Student: The target is the nucleoid-associated protein Dester_1075 from Desulfurobacteriaceae.

Target sequence: MFKGGMGNLGNLMKMAKQLQTQAKKIKEEIEEREFVGTAGGGAVKVIAKGSGDIVSIEIAPHVFESGDKEMIQDLIVVAANQALREGRETLAKEMEKLTGGLGIDIGGLF

Starting minibinder: SEIAYIKHMMDQTLEIIEIFKEFLDIYDTAWKRPVNADDPKATGKQRAKEEELIKFKEKIMKALIGFIEALQEYYKELEAELAAAEAS

In silico complex, binder last:
Amino acid sequence: MFKGGMGNLGNLMKMAKQLQTQAKKIKEEIEEREFVGTAGGGAVKVIAKGSGDIVSIEIAPHVFESGDKEMIQDLIVVAANQALREGRETLAKEMEKLTGGLGIDIGGLF
Amino acid sequence: SEIAYIKHMMDQTLEIIEIFKEFLDIYDTAWKRPVNADDPKATGKQRAKEEELIKFKEKIMKALIGFIEALQEYYKELEAELAAAEAS
Repeated sequence: MFKGGMGNLGNLMKMAKQLQTQAKKIKEEIEEREFVGTAGGGAVKVIAKGSGDIVSIEIAPHVFESGDKEMIQDLIVVAANQALREGRETLAKEMEKLTGGLGIDIGGLF
Repeated sequence: SEIAYIKHMMDQTLEIIEIFKEFLDIYDTAWKRPVNADDPKATGKQRAKEEELIKFKEKIMKALIGFIEALQEYYKELEAELAAAEAS
């Protein structure tokens, strides 16, 4: 396919540049998007960006006032990991959509 | 000229290789570690879904690496063509 000369390589270049643009756009959008994780039936809420940055942690007043340090810490870990997981899963799903089309095109190029 | 044509094909091939390598890096980074494996509240359905996505990732990574390797081999062929053209 790419051994067919400049025309075939030109089509491959066009596809590759579209892929690069779409992948960068998806990555940038997801990295700035906020994802929510909760634990303890809403007792703890964590907001994280798809980049992995934690934006905020919110602890319900009655849970905070309980003084149960170990429970609060455990709930924060669960909520944070949920928020981070949602970001990674969303990015993976968008890349799956993008590469699903690519897998067909690559197969046809060989 | 033949030499100019071969050099242009080589330049295009390298650019395509770099674009796919950049995409491969982005794609691999998205899947560095399964989160549900360490989550005590993850359900069996959540873990099964993550395993399916990991298998899909591995399939795509293998295909992309193979495609990049094919382009690198094509580049070597162009290098040989250039050397032959310059020698004649």

Tutor: All structures and binding effects here are computed predictions, not experimental measurements.

Student: What does L64Q do in the binder's second helix?

Tutor: It is predicted to destabilize the complex. Leu64 only grazes target Leu102, and glutamine has no lasting target contact. A polar group may suit this nonpolar spot poorly.

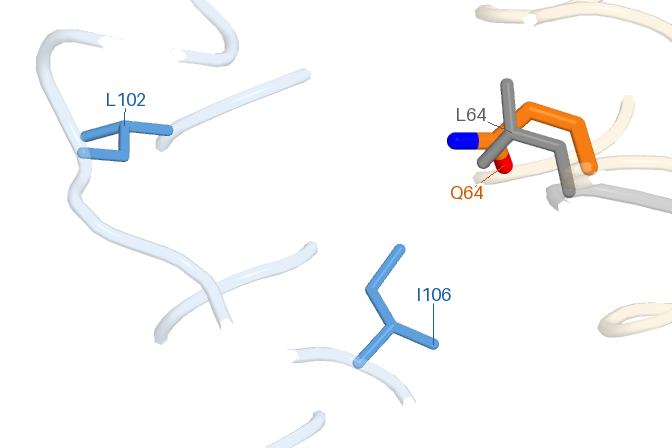
L64Q near target Leu102 and Ile106, with the old side chain gray, the new one orange and target residues blue. The close-ups each come from a single predicted structure, whose polar contacts are dashed; the text follows the consensus of the predictions, so the two can differ.

Student: And Q12M/P34L, in the first helix?

Tutor: Predicted affinity rises, making this variant the parent. Met12 keeps glutamine's contact with target Met13 and adds Leu9. Where proline had no steady partner, Leu34 meets target Gly50, Gly87 and Arg88, hydrogen-bonding to that arginine through its backbone. Extra nonpolar packing probably helps, but the binder also shifts, and neither mutation can take sole credit.

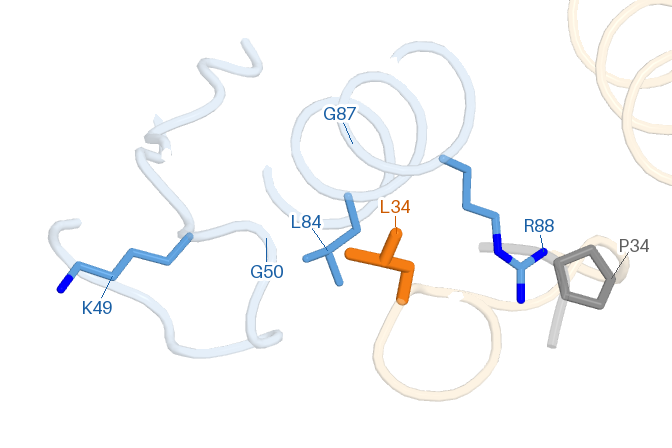
P34L near target Gly50, Gly87 and Arg88, with the old binder overlaid on the new pose.

Student: What about L71V, in the second helix?

Tutor: Computed binding goes down. Leu71 rests against target Leu12, whereas valine touches Phe2 instead, suggesting that leucine's longer reach matters.

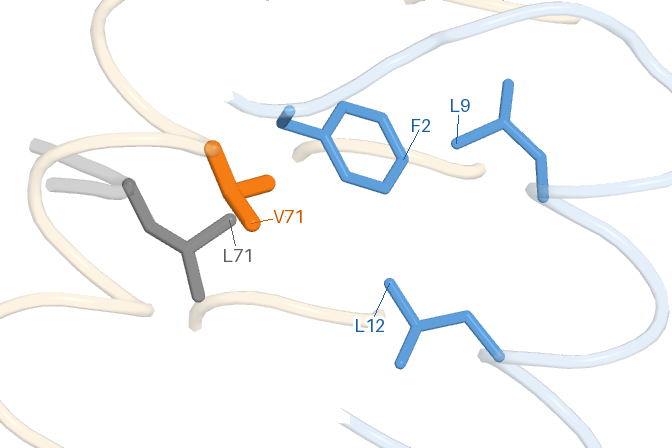
L71V beside target Phe2, Leu9 and Leu12.

Student: How does F23R/L34A fare?

Tutor: It is expected to reduce affinity sharply, and no reliable binding arrangement emerges. The parent's Phe23, midway along the first helix, lies against target Leu19, Ala23 and Met95. Arginine would bring charge into that greasy patch, while alanine would trim Leu34's packing. Either could hurt.

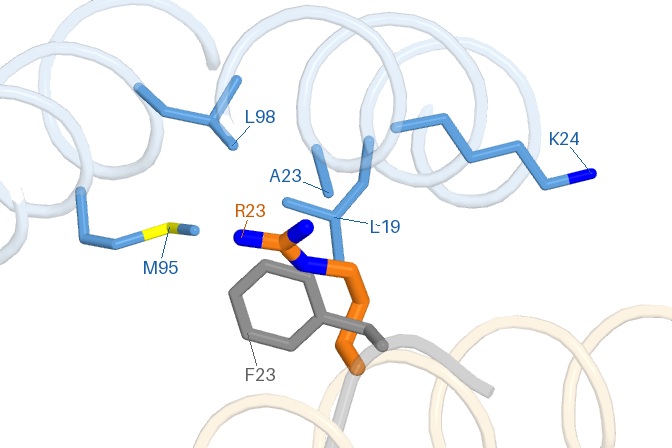
F23R overlaid on the parent's pose, near target Leu19, Ala23 and Met95.

Student: What happens with I16K/F20I, on the same helix?

Tutor: Predicted affinity falls steeply, leaving the binder's placement uncertain. In the parent, Ile16 contacts target Leu9, Leu12 and Met13, while Phe20 covers Leu12, Met15, Ala16 and Leu19. Burying lysine there is probably costly, though losing the ring may contribute.

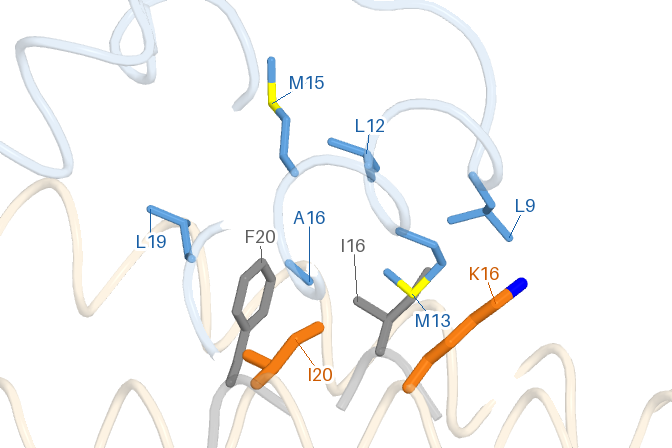
I16K/F20I among target Leu9, Leu12, Met13, Met15, Ala16 and Leu19.

Student: And I16W/K59I?

Tutor: The predicted effect is strongly negative, with no dependable bound structure. Tryptophan is hydrophobic but may be too bulky for Ile16's place. The variant also replaces Lys59, which touches target Ile106 from the second helix, so the cause stays open.

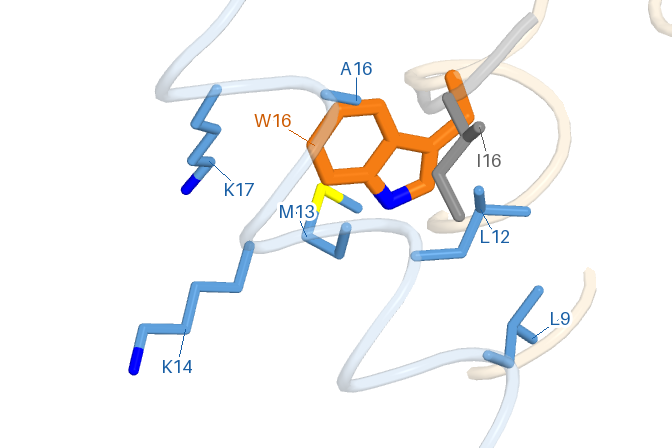
I16W overlaid on the parent's pose, near target Leu9, Leu12 and Met13.

Student: What does M12L/R33H do?

Tutor: It is expected to reduce affinity. Like methionine, the binder's Leu12 contacts target Leu9 and Met13. Late in the first helix, Arg33 forms a salt bridge with target Glu31 and touches Ser51, whereas histidine leans on Arg88. Losing that bridge is a plausible cost.

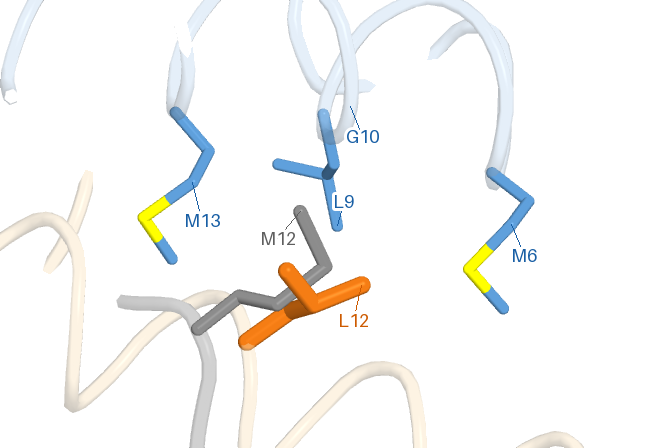
M12L beside target Leu9 and Met13.

Student: What comes of H8N/F23R?

Tutor: Computed binding drops a long way, and where the binder sits becomes unclear. The parent's His8, early in the first helix, has no regular target partner. That points to arginine in place of Phe23 as the likelier cause, and both variants that bring this charge toward target Leu19, Ala23 and Met95 fare badly.

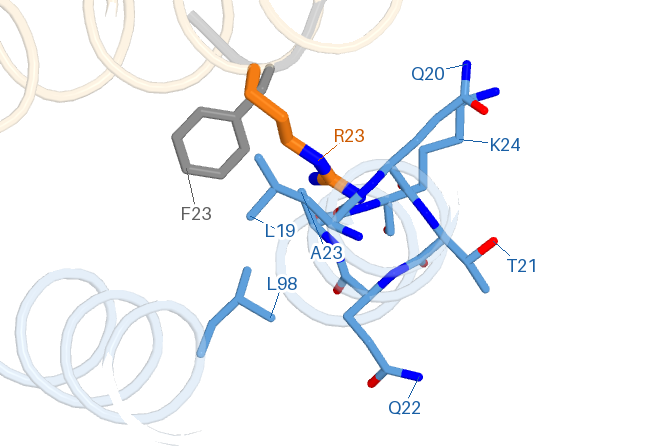
F23R overlaid on the parent's pose, near target Leu19, Ala23 and Leu98.

Student: How about E15N/Y27I, both in the first helix?

Tutor: The predicted effect is negative. Asn15 preserves glutamate's contact with target Met13, but Ile27 loses tyrosine's packing against target Leu91 and Met95. The shorter side chain may be unable to span the gap.

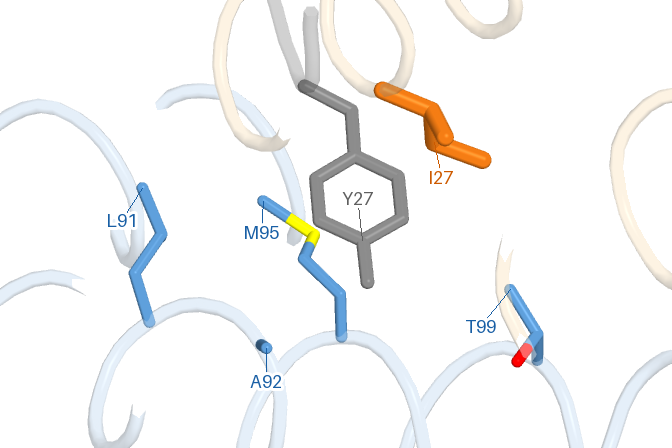
Y27I near target Leu91, Met95 and Thr99.

Student: And E15Q/F20A/A30R?

Tutor: This is predicted to destabilize the complex greatly, and the binder moves. Gln15 still touches target Met13. Arg30 keeps alanine's contact with target Leu91, adding a salt bridge to Glu31 and a hydrogen bond to Gly50's backbone. Ala20, however, loses all of phenylalanine's target packing, which may outweigh those gains.

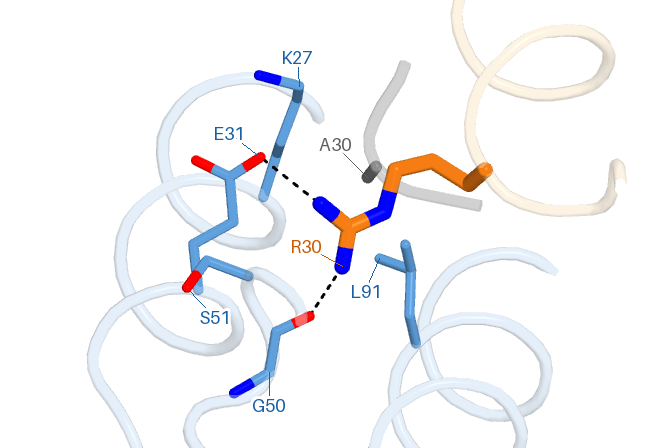
A30R near target Glu31, Gly50 and Leu91.

Student: What about R33T/V35I/D39Y, where the first helix runs into the loop?

Tutor: Predicted affinity holds about level, so the parent stays. Thr33 trades the bridge to target Glu31 for contact with Arg88. Ile35 loses valine's faint contacts, and Tyr39 gives up aspartate's bonds to target Asn81 and Arg85. The binder repositions, and new packing on target Met95 and Thr99 may compensate.

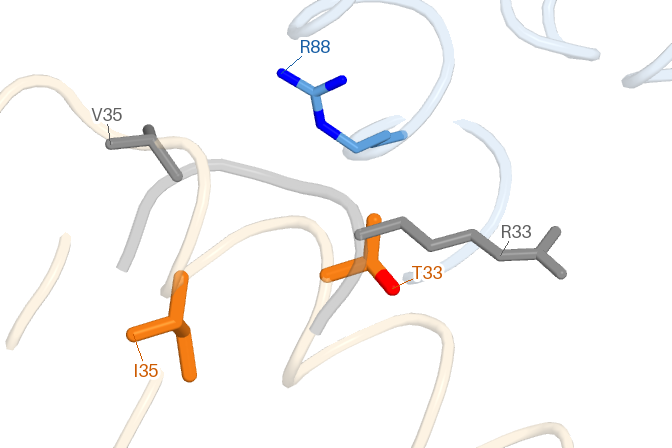
R33T/V35I near target Arg88, with the old binder overlaid on the new pose.

Student: And H8Y/E15S, early in the first helix?

Tutor: Computed binding is essentially unchanged, and neither mutation is kept. Tyr8 reaches target Met6, where histidine had no steady contact, while Ser15 retains little of glutamate's packing on target Met13. The effects may cancel, or both may be small.

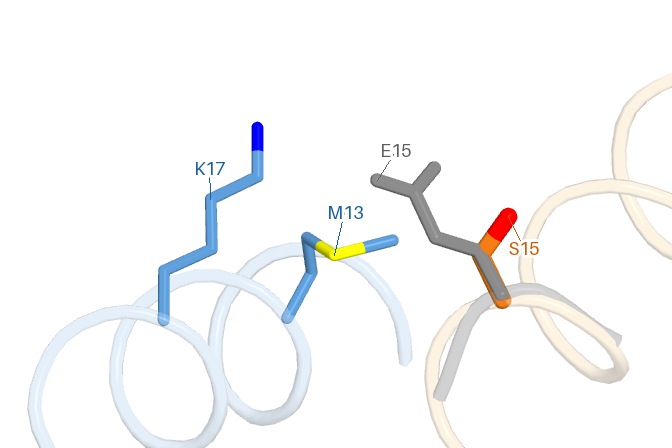
E15S near target Met13 and Lys17.

Student: What does F67M do in the second helix?

Tutor: It is predicted to stabilize the complex and joins the parent. Phe67 touches target Leu109, whereas methionine meets the terminal Phe110. A flexible nonpolar chain may fit this tail better. Binder Tyr74 also gains contact with target Lys3, and binder Glu77 forms a salt bridge to it.

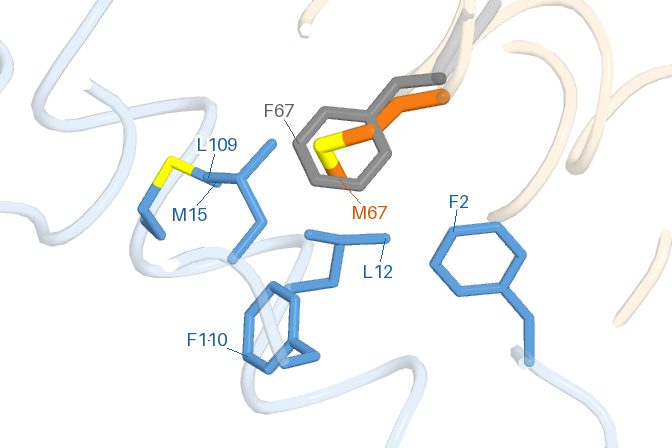
F67M near target Phe2, Leu109 and Phe110.

Student: How does A30I/K41M compare with that parent?

Tutor: Predicted affinity falls. Ile30 extends alanine's contact with target Leu91 to Ala92 and Met95. In the binder's loop, Met41 loses lysine's salt bridge to target Asp74 and its packing on Val78. That loss, or crowding at position 30, could be responsible.

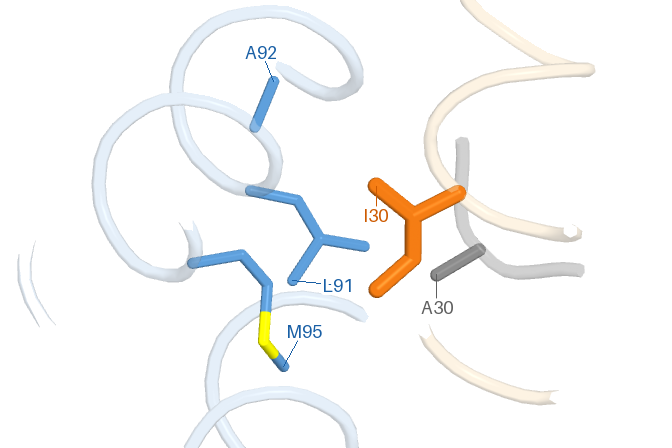
A30I near target Leu91, Ala92 and Met95, with the old binder overlaid on the new pose.

Student: And F56K, in the second helix?

Tutor: The predicted effect is negative. Both side chains lie against target Glu96, yet lysine forms no salt bridge with it. The broad ring probably packs better, and a nearby opposite charge is no guarantee of pairing.

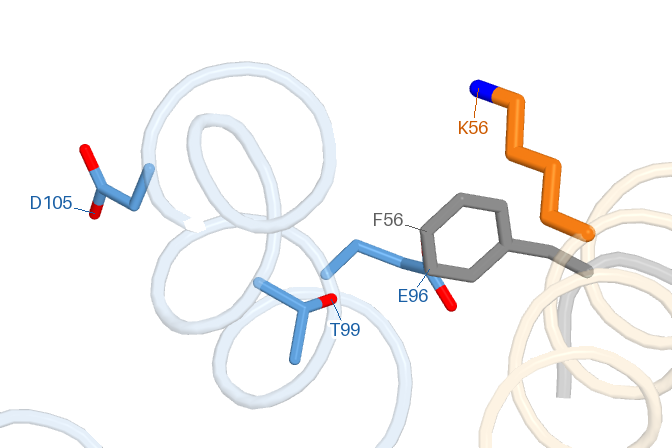
F56K near target Glu96, Thr99 and Asp105.

Student: What about K57L, next door?

Tutor: Computed binding stays about the same, so the parent is retained. Lys57 has no persistent target contact, and leucine merely brushes target Ala92 and Met95, apparently too lightly to matter.

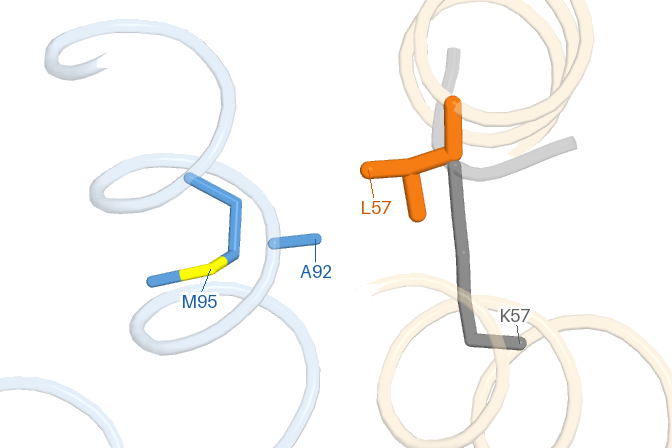
K57L near target Ala92 and Met95.

Student: And F20L?

Tutor: The predicted effect is neutral, and the parent stands. Leucine only skims target Met15 and Leu19, where phenylalanine covered these plus Leu12 and Ala16. The contacts don't readily explain this tolerance.

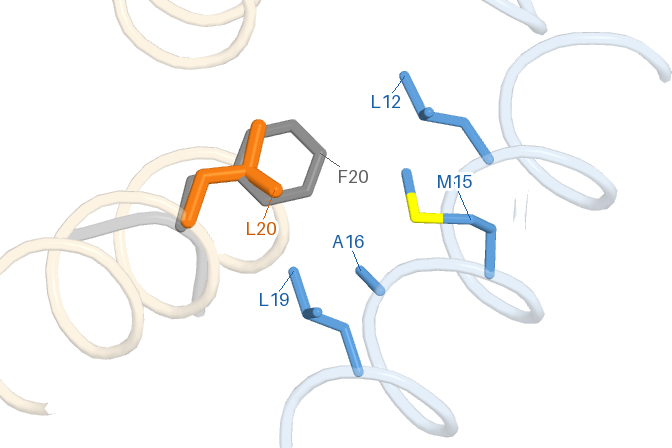
F20L beside target Leu12, Met15, Ala16 and Leu19.

Student: What happens with F20L/F23V/K57L?

Tutor: It is expected to enhance affinity, and all three mutations are kept. Leu20 touches target Ala16, Val23 keeps target Leu19 but exchanges Ala23 and Met95 for Gln20, and Leu57 remains marginal. As the binder shifts, its Ile26 reaches target Met95 and its Tyr27 hydrogen-bonds to that residue's backbone. Smaller side chains may let the helix settle differently. Since F20L and K57L are each neutral, F23V seems involved, but it may need their company.

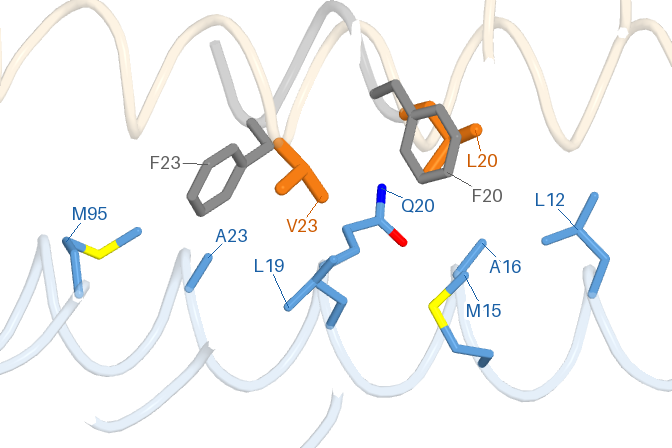
F20L/F23V near target Ala16, Leu19, Gln20 and Met95.

Student: Which design ranks best overall?

Tutor: That variant, with predicted affinity far above the start. It carries Q12M/F20L/F23V/P34L/K57L/F67M.

Final sequence: SEIAYIKHMMDMTLEIIEILKEVLDIYDTAWKRLVNADDPKATGKQRAKEEELIKFLEKIMKALIGMIEALQEYYKELEAELAAAEAS

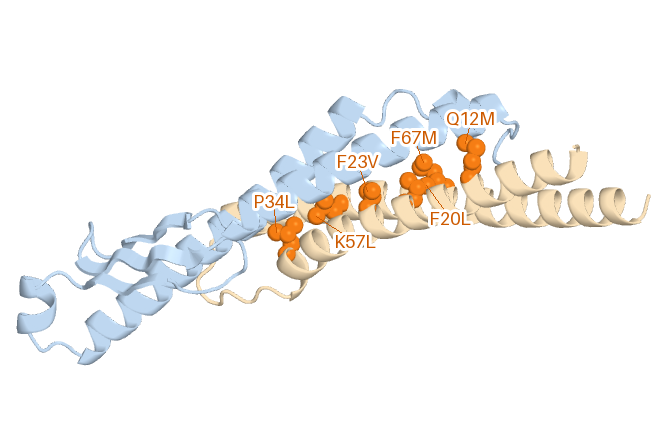
The final complex, with the target pale blue, the binder pale orange and side chains that differ from the start as orange spheres.

Student: So what does this target want from a binder?

Tutor: The predictions favor a nonpolar stripe along the first helix, with Met12, Ile16, Leu20 and Val23 facing the target from Met6 to Gln20. Fit seems to count more than bulk. Further along, they favor Tyr27 against target Met95 and Leu34 against Arg88. On the second helix, they prefer aromatic Phe56, flexible Met67 and leucine over valine at 71.

Binder Arg33 and Asp39 supply salt bridges to target Glu31 and Arg85, though these appear replaceable. The steepest predicted losses come from variants that include positive charge at binder position 16 or 23, tryptophan at 16, or alanine at 20. Each comes with other mutations, but these are the first choices to avoid.